Side-chain swaps in a nanobody against a PadR regulator

The target is the transcription regulator PadR N-terminal domain-containing protein from Gammaproteobacteria.

Target sequence: MEKEKFLGEFEQFILLAIVKLADDAYGSTIRQLLEKTIAREVTIGALYTTLDRLEKKGLVESHQGEATAVRGGRAKKHFIVTAQGIQALKRSKQALNNMWQDIALNEFNQPLSSGFCCGF

Starting nanobody, numbered sequentially along the chain: QVQLQESGGGLVQAGGSLRLSCTTSGFDLDYTILSWFRQAPGEEREFVGRIFYFGLNIRYADSVKGRFTISRDNAKNTFYLQMNSLKTEDTAVYYCAAFDPRTSKRYWGQGTQVTVSS

Structure prediction before any mutation:
Amino acid sequence: MEKEKFLGEFEQFILLAIVKLADDAYGSTIRQLLEKTIAREVTIGALYTTLDRLEKKGLVESHQGEATAVRGGRAKKHFIVTAQGIQALKRSKQALNNMWQDIALNEFNQPLSSGFCCGF
Amino acid sequence: QVQLQESGGGLVQAGGSLRLSCTTSGFDLDYTILSWFRQAPGEEREFVGRIFYFGLNIRYADSVKGRFTISRDNAKNTFYLQMNSLKTEDTAVYYCAAFDPRTSKRYWGQGTQVTVSS
């Protein structure tokens, strides 16, 4: 089992967004939360492509929500994180925490170059 | 066959404590979002607190933060609300609720009365 990769950064953000949104985790709400929280544009295409990949990996499930006449009878997909998705999040968080141990970025006061955003 | 049953309500003096229990059956608790709500007479049902599936995230209404604590015991299929430093405005019927995200269905218990006297 040494071939298992860590989650990509965007994958982690999506899984965390689904967890934060609880019973309100739909494509539109996930996109809105991500853009608000990480201050980064998220296209609908990138979001759904990554959600599909996460679902194929068994890290996310999608289920039909309630259909409404407002959407022409089409139900929104509700997303959940699976047990495997939570385990993958924990693995990635632990590895990053181990690498952060004894590092204090607050002590670094050099100005950022033009065109860089502050780190995430 | 799903069931939610609250217990532990009663009469208590202001400043006192109560612990509510919600016994569940028919739920996969690892994938269930469990919440406490309350409703005072003539008012709308008010959110109190929620524990996410797997216990990943616990949220509280501002009015109860620092006084109320949510927990669960998976071995007993039981969900708890520990209420400390009770105030007369905490008087309400308290409801346990479960949301199953796989079906998008929400289920409610019948409620338990909490009365806080001054």
């Amino acid at each position: 089992m040494e071939k298992e990769k860590f989650l990509g950064e965007f994958e982690q953000f999506i899984l965390l967004a689904i967890v934060k949104l609880a019973d309100d985790a739909y494509g539109s709400t996930i996109r809105q939360l991500l853009e608000k929280t990480i201050a980064r544009e998220v296209t609908i295409g990138a979001l759904y492509t990554t959600l599909d990949r996460l679902e194929k990996k068994g890290l996310v499930e999608s289920h039909q929500g309630e259909a409404t006449a407002v959407r022409g009878g089409r139900a929104k997909k509700h997303f959940i994180v699976t047990a495997q998705g939570i385990q993958a999040l924990k693995r990635s968080k632990q590895a990053l925490n181990n690498m952060w141990q004894d590092i204090a970025l607050n002590e670094f006061n050099q100005p950022l170059s033009s065109g860089f955003c502050c780190g995430f | 066959q799903v069931q939610l049953q609250e217990s532990g309500g009663g009469l208590v003096q202001a400043g006192g404590s109560l612990r509510l229990s919600c016994t569940t059956s028919g739920f996969d608790l690892d994938y269930t979002i469990l919440s406490w709500f309350r409703q005072a007479p003539g008012e709308e049902r008010e959110f109190v607190g929620r524990i996410f599936y797997f216990g990943l995230n616990i949220r509280y209404a501002d009015s109860v933060k620092g006084r109320f604590t949510i927990s669960r015991d998976n071995a007993k299929n039981t969900f708890y609300l520990q209420m400390n430093s009770l105030k007369t405005e905490d008087t309400a019927v308290y409801y346990c609720a479960a949301f199953d995200p796989r079906t998008s269905k929400r289920y409610w218990g019948q409620g338990t009365q909490v009365t806080v006297s001054s």

All structures and outcomes here come from computing and comparing predicted complexes, and none is measured.

Trial 1 makes the swaps Y31F and F54Y in the starting nanobody, our first template (the running best design). In CDR1, Y31 touches target I80 and T82 and hydrogen-bonds to the A83 backbone. In CDR2, F54 lies against target T82, A83 and I86. The variant is a poorer predicted binder and cannot be placed reliably. Removing one hydroxyl may cost a hydrogen bond, and adding the other may disturb a nonpolar contact.

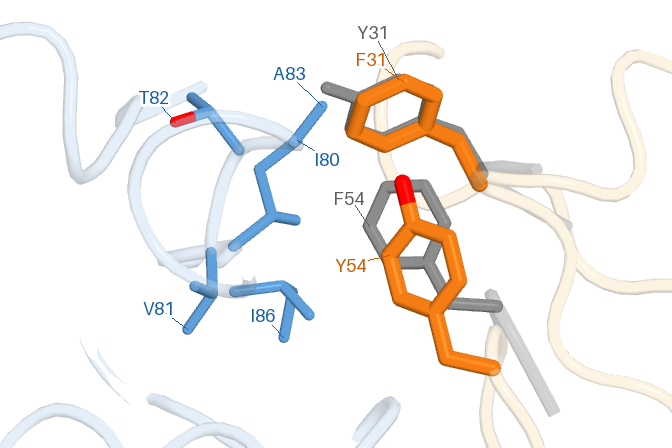
Y31F and F54Y near target I80, T82, A83 and I86, with old side chains gray, new ones orange and target residues blue. These views use one predicted model apiece and draw its polar contacts as dashes; the description keeps to bonds found in a majority of the models.

Trial 2 combines Y31A with F52V. Y31 sits by target I80, T82 and A83, while F52 in CDR2 covers target V19 and A22. The pair is predicted to diminish binding. The new contacts are uncertain, but removing both rings plausibly leaves too little surface against the target.

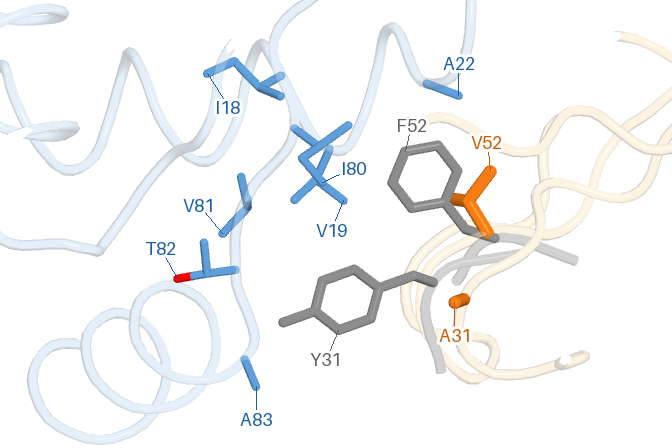
Y31A and F52V near target V19, A22, I80, T82 and A83.

Trial 3 tests F54M alone, replacing the ring that meets target T82, A83 and I86. It underperforms in silico, with no dependable model of the complex. Methionine is also hydrophobic, so this site may prefer the flat, rigid shape of phenylalanine.

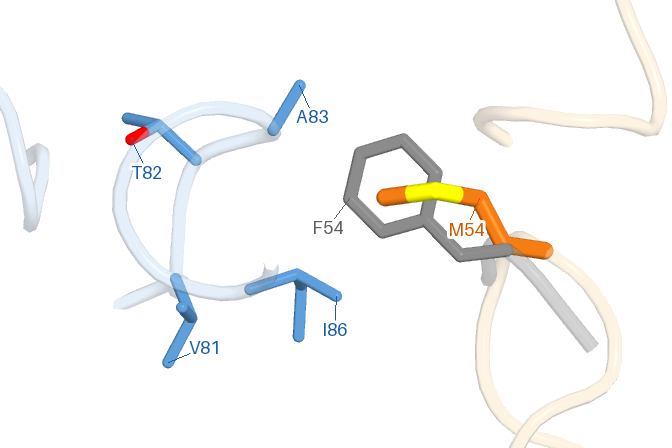
F54M beside target T82, A83 and I86.

Trial 4 changes the same ring with F54L and adds Y53F. In CDR2, Y53 touches target I80 and V81 and hydrogen-bonds to the V81 backbone. The calculation disfavors the variant and leaves its position unsettled. Losing the tyrosine hydroxyl is a plausible cost, as is losing the ring at 54.

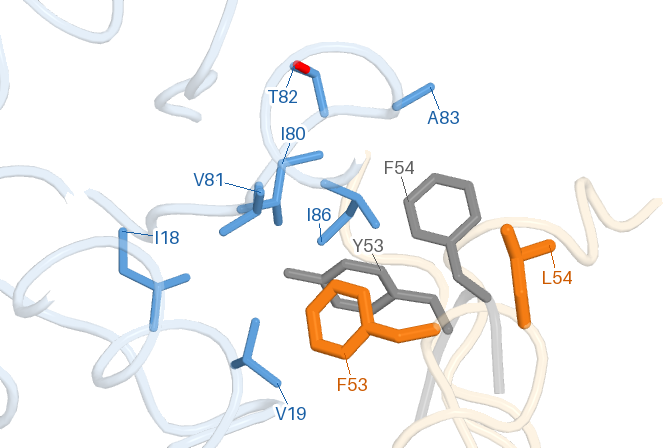
Y53F and F54L laid onto the template's pose, near target I80, V81, A83 and I86.

Trial 5 pairs F52I with P101L. F52 contacts target V19 and A22, while P101 in CDR3 rests on target I80 and hydrogen-bonds through its backbone to H78. The swaps are predicted to boost binding, and the variant becomes the template. I52 keeps only the V19 contact, and L101 retains both interactions of the proline. Leucine may fit the surface better or relax the loop, but the contacts do not explain the gain or assign it to either swap.

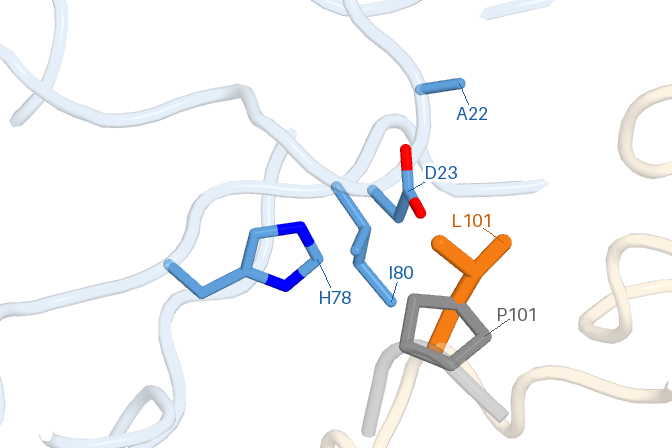
P101L near target D23, H78 and I80.

Trial 6 makes S104R in CDR3, where the serine touches target G65. This is expected to enhance affinity and is carried forward. R104 hydrogen-bonds to the target's D23 backbone and to H78, which it also lies against, and binder L101 gains contact with D23. Arginine's length and hydrogen-bond donors probably let it engage partners that serine cannot reach.

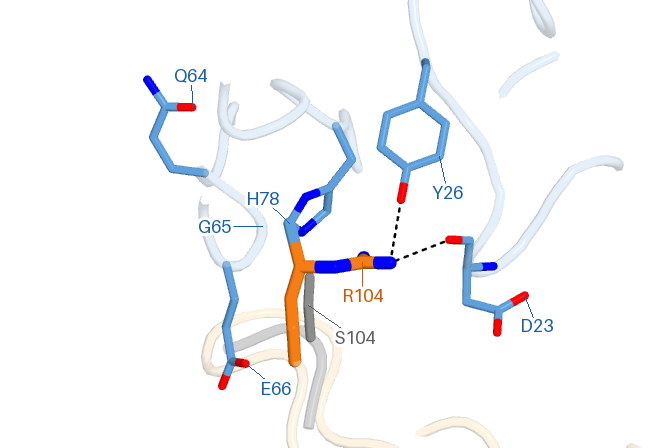
S104R among target D23, Y26, G65 and H78.

Trial 7 introduces Y31V and I52V. Y31 still contacts target I80, T82 and the A83 backbone, whereas I52 now only grazes target A22. The variant outperforms the template in silico and replaces it. V31 touches just I80, and V52 remains marginal. Elsewhere, binder Y53 gains target I86, and binder N57 hydrogen-bonds to the backbone of target V19 and K20. In exchange, binder I33 loses target A22, F54 loses target A83, and R106 loses its salt bridge to target D23. The smaller side chains may let CDR2 settle differently, though neither swap is isolated.

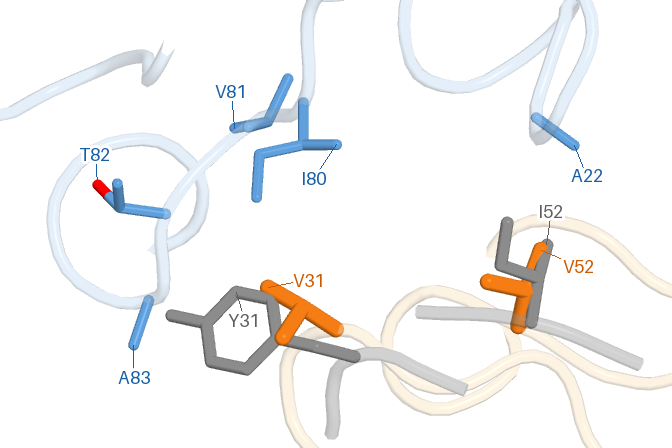
Y31V and I52V near target A22, I80, T82 and A83.

Trial 8 makes L101H. The leucine touches target D23 and I80, and its backbone bonds to target H78. The result is a far poorer predicted binder with no trustworthy placement. A rigid, polar ring probably substitutes badly for leucine against the hydrophobic I80.

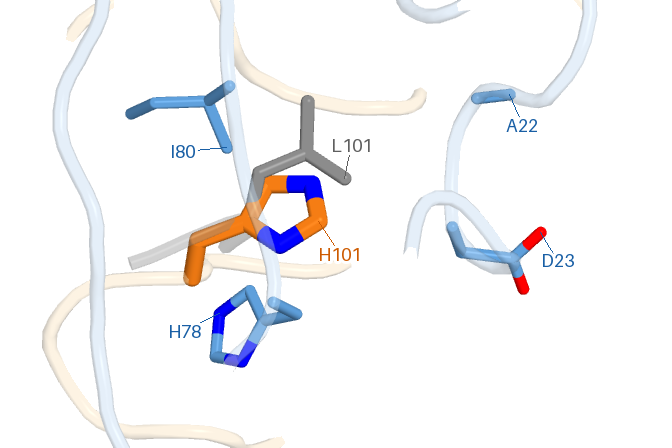
L101H laid onto the template's pose, near target D23, H78 and I80.

Trial 9 combines L56H and R102S. L56 in CDR2 contacts target I86, while R102 in CDR3 forms a salt bridge with target E61 and leans on H63. The calculation strongly disfavors the pair and gives no clear binding geometry. Serine cannot keep the salt bridge, and histidine brings polarity to a nonpolar contact, so either could be responsible.

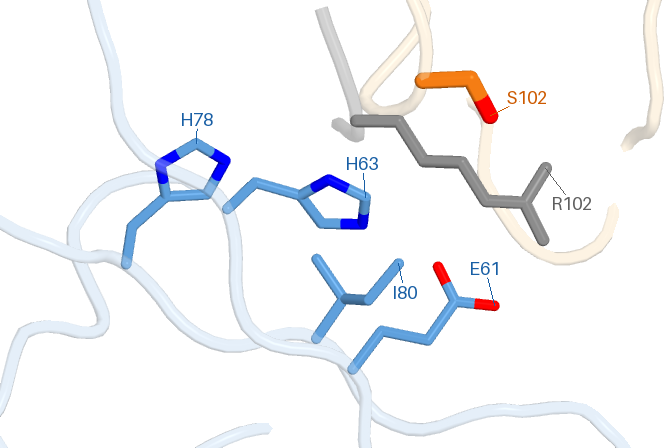
R102S laid onto the template's pose, near target E61 and H63.

Trial 10 makes V52F and L101N. V52 brushes target A22, and L101 engages target D23, H78 and I80. The swaps are expected to reduce affinity sharply. F52 rests on A22, and N101 keeps H78 and I80 but not D23, against which binder R104 now lies. Meanwhile, binder Y53 loses target V19 and V81, including its backbone hydrogen bond. The bulky ring may displace its neighbor, or asparagine may be too polar for position 101.

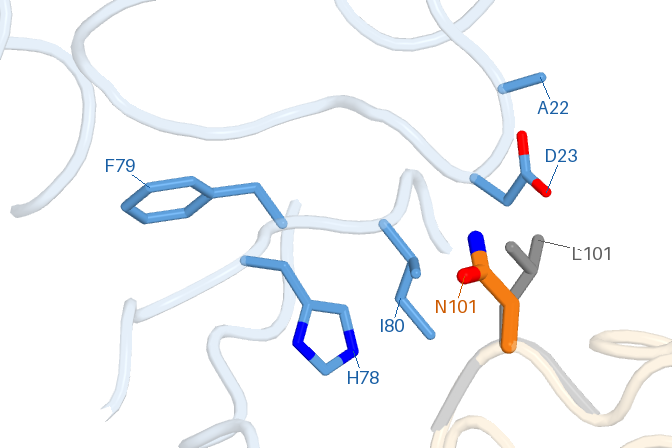
L101N near target D23, H78 and I80.

Trial 11 pairs N57D with R106S. N57 in CDR2 bonds to the backbone of target V19 and K20, while R106 in CDR3 has no persistent partner. The variant underperforms in silico. D57 only skims those residues, although binder R59 picks up a bond to the K20 backbone. The likely problem is that aspartate cannot donate hydrogen bonds to backbone carbonyls, but R106S may contribute.

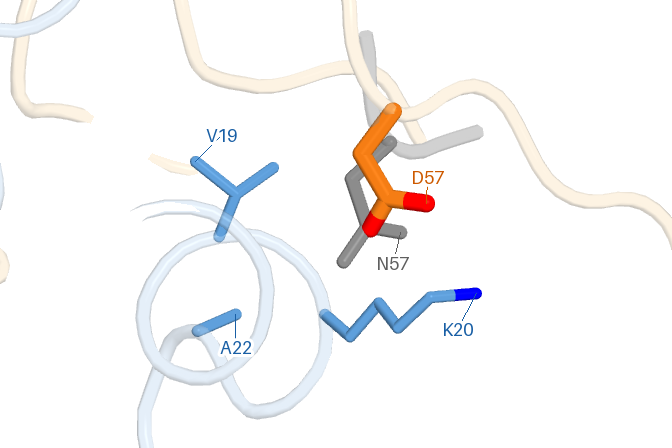
N57D beside target V19, K20 and A22.

Trial 12 tests Y53V with L101S. Y53 now touches target V19, V81 and I86 and bonds to the V81 backbone, and L101 spans target D23 and I80. The pair is predicted to diminish binding greatly, and the complex cannot be modelled with confidence. Both side chains shrink, which probably strips packing from CDR2 and CDR3 at once.

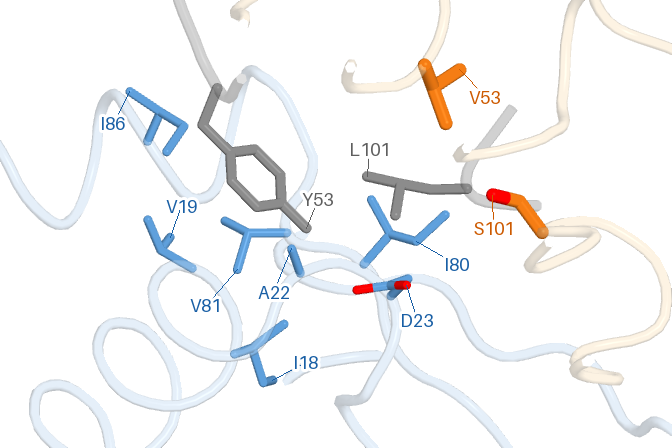
Y53V and L101S near target V19, D23, I80, V81 and I86.

Trial 13 makes Y53H and L56I. Both old residues contact target I86, and Y53 also holds target V19 and V81. This is a much poorer predicted binder. H53 makes only glancing contact with target I80 and V81, I56 touches V19 and I86, and binder N57 loses its bond to target K20. Since position 56 stays engaged, suspicion falls on histidine's shorter reach, though it is not tested alone.

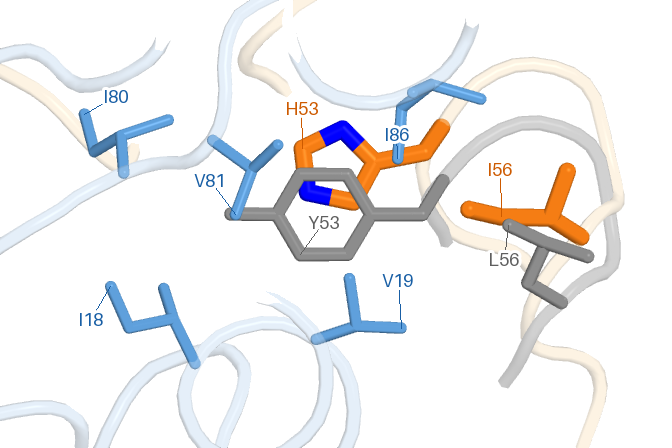
Y53H and L56I near target V19, I80, V81 and I86.

Trial 14 makes N57L, replacing the amide that bonds to the backbone of target V19 and K20. The swap is expected to reduce affinity. L57 lies against K20, binder I33 and V52 gain packing with target A22, and binder R59 bonds to the K20 backbone. These additions apparently fail to repay the lost bonds. As with aspartate, the side chain has no donor to offer.

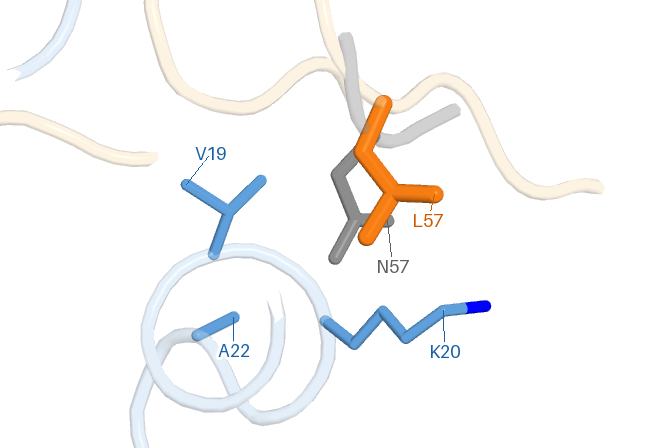
N57L beside target V19, K20 and A22.

Trial 15 introduces F99Y and R102Y in CDR3. F99 touches target D23, and R102 pairs with target E61 while contacting H63. The variant underperforms badly in silico, and its contacts are unresolved. Losing the positive charge beside E61 would fit both this result and trial 9, but each includes a second swap.

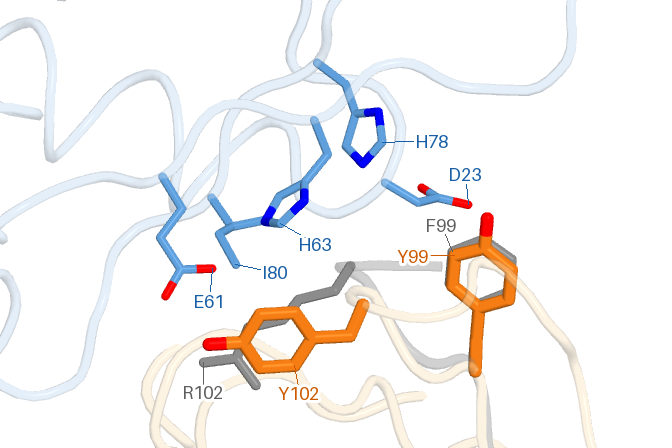
F99Y and R102Y laid onto the template's pose, near target D23, E61 and H63.

Trial 16 combines V31L and Y53M. V31 touches target I80, and Y53 sits among target V19, V81 and I86. The pair is strongly disfavored by the calculation, which finds no convincing arrangement. Methionine lacks both the ring and the hydroxyl of tyrosine, a likely cost, and leucine may also crowd position 31.

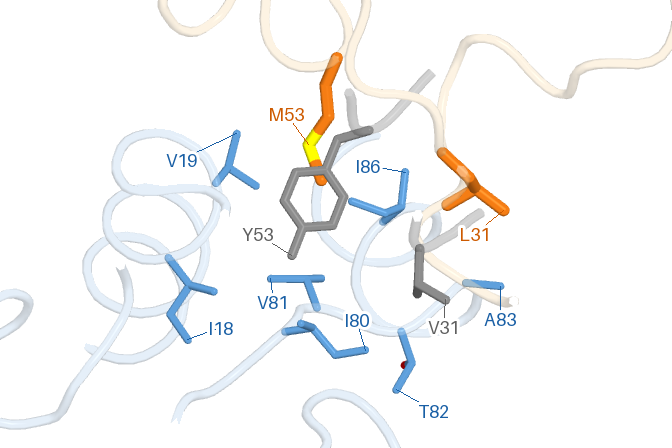
V31L and Y53M near target V19, I80, V81 and I86.

The best design overall is the template from trial 7. It carries Y31V, F52V, P101L and S104R relative to the start and is a far better predicted binder, with a confidently modelled interface.

Final sequence: QVQLQESGGGLVQAGGSLRLSCTTSGFDLDVTILSWFRQAPGEEREFVGRIVYFGLNIRYADSVKGRFTISRDNAKNTFYLQMNSLKTEDTAVYYCAAFDLRTRKRYWGQGTQVTVSS

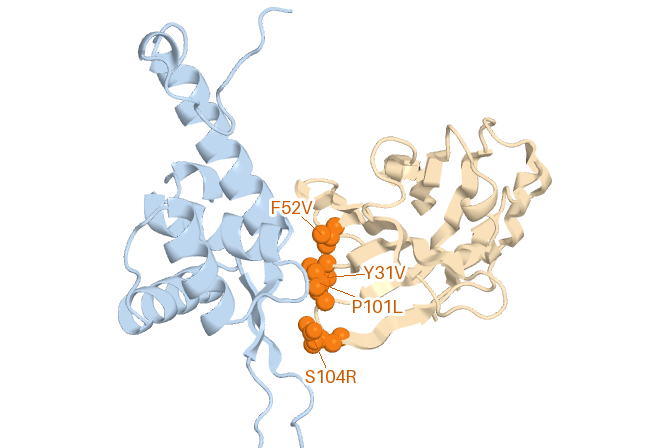
The final complex, with the target pale blue, the binder pale orange and side chains that differ from the start as orange spheres.

Against this target, the predictions favor a CDR2 that covers hydrophobic residues while bonding to exposed backbone. Tyrosine at 53 does both, contacting target V19, V81 and I86. Phenylalanine at 54 and leucine at 56 also cover I86, and asparagine at 57 bonds to the backbone of target V19 and K20. Compact valines at 31 and 52 are favored as a pair.

In CDR3, the predictions favor leucine at 101 against target I80 and D23, with binder F99 and CDR1's I33 also touching D23. Arginine suits position 102, beside target E61 and H63, and position 104, where in the final model it bonds to target Y26 and the D23 backbone and lies against H78.

The calculations argue against methionine at 54, leucine at 57 and histidine at 101, each tested alone. On the less direct evidence of paired swaps, they also discourage replacing Y53, removing the charge at 102, or putting a small polar side chain at 101.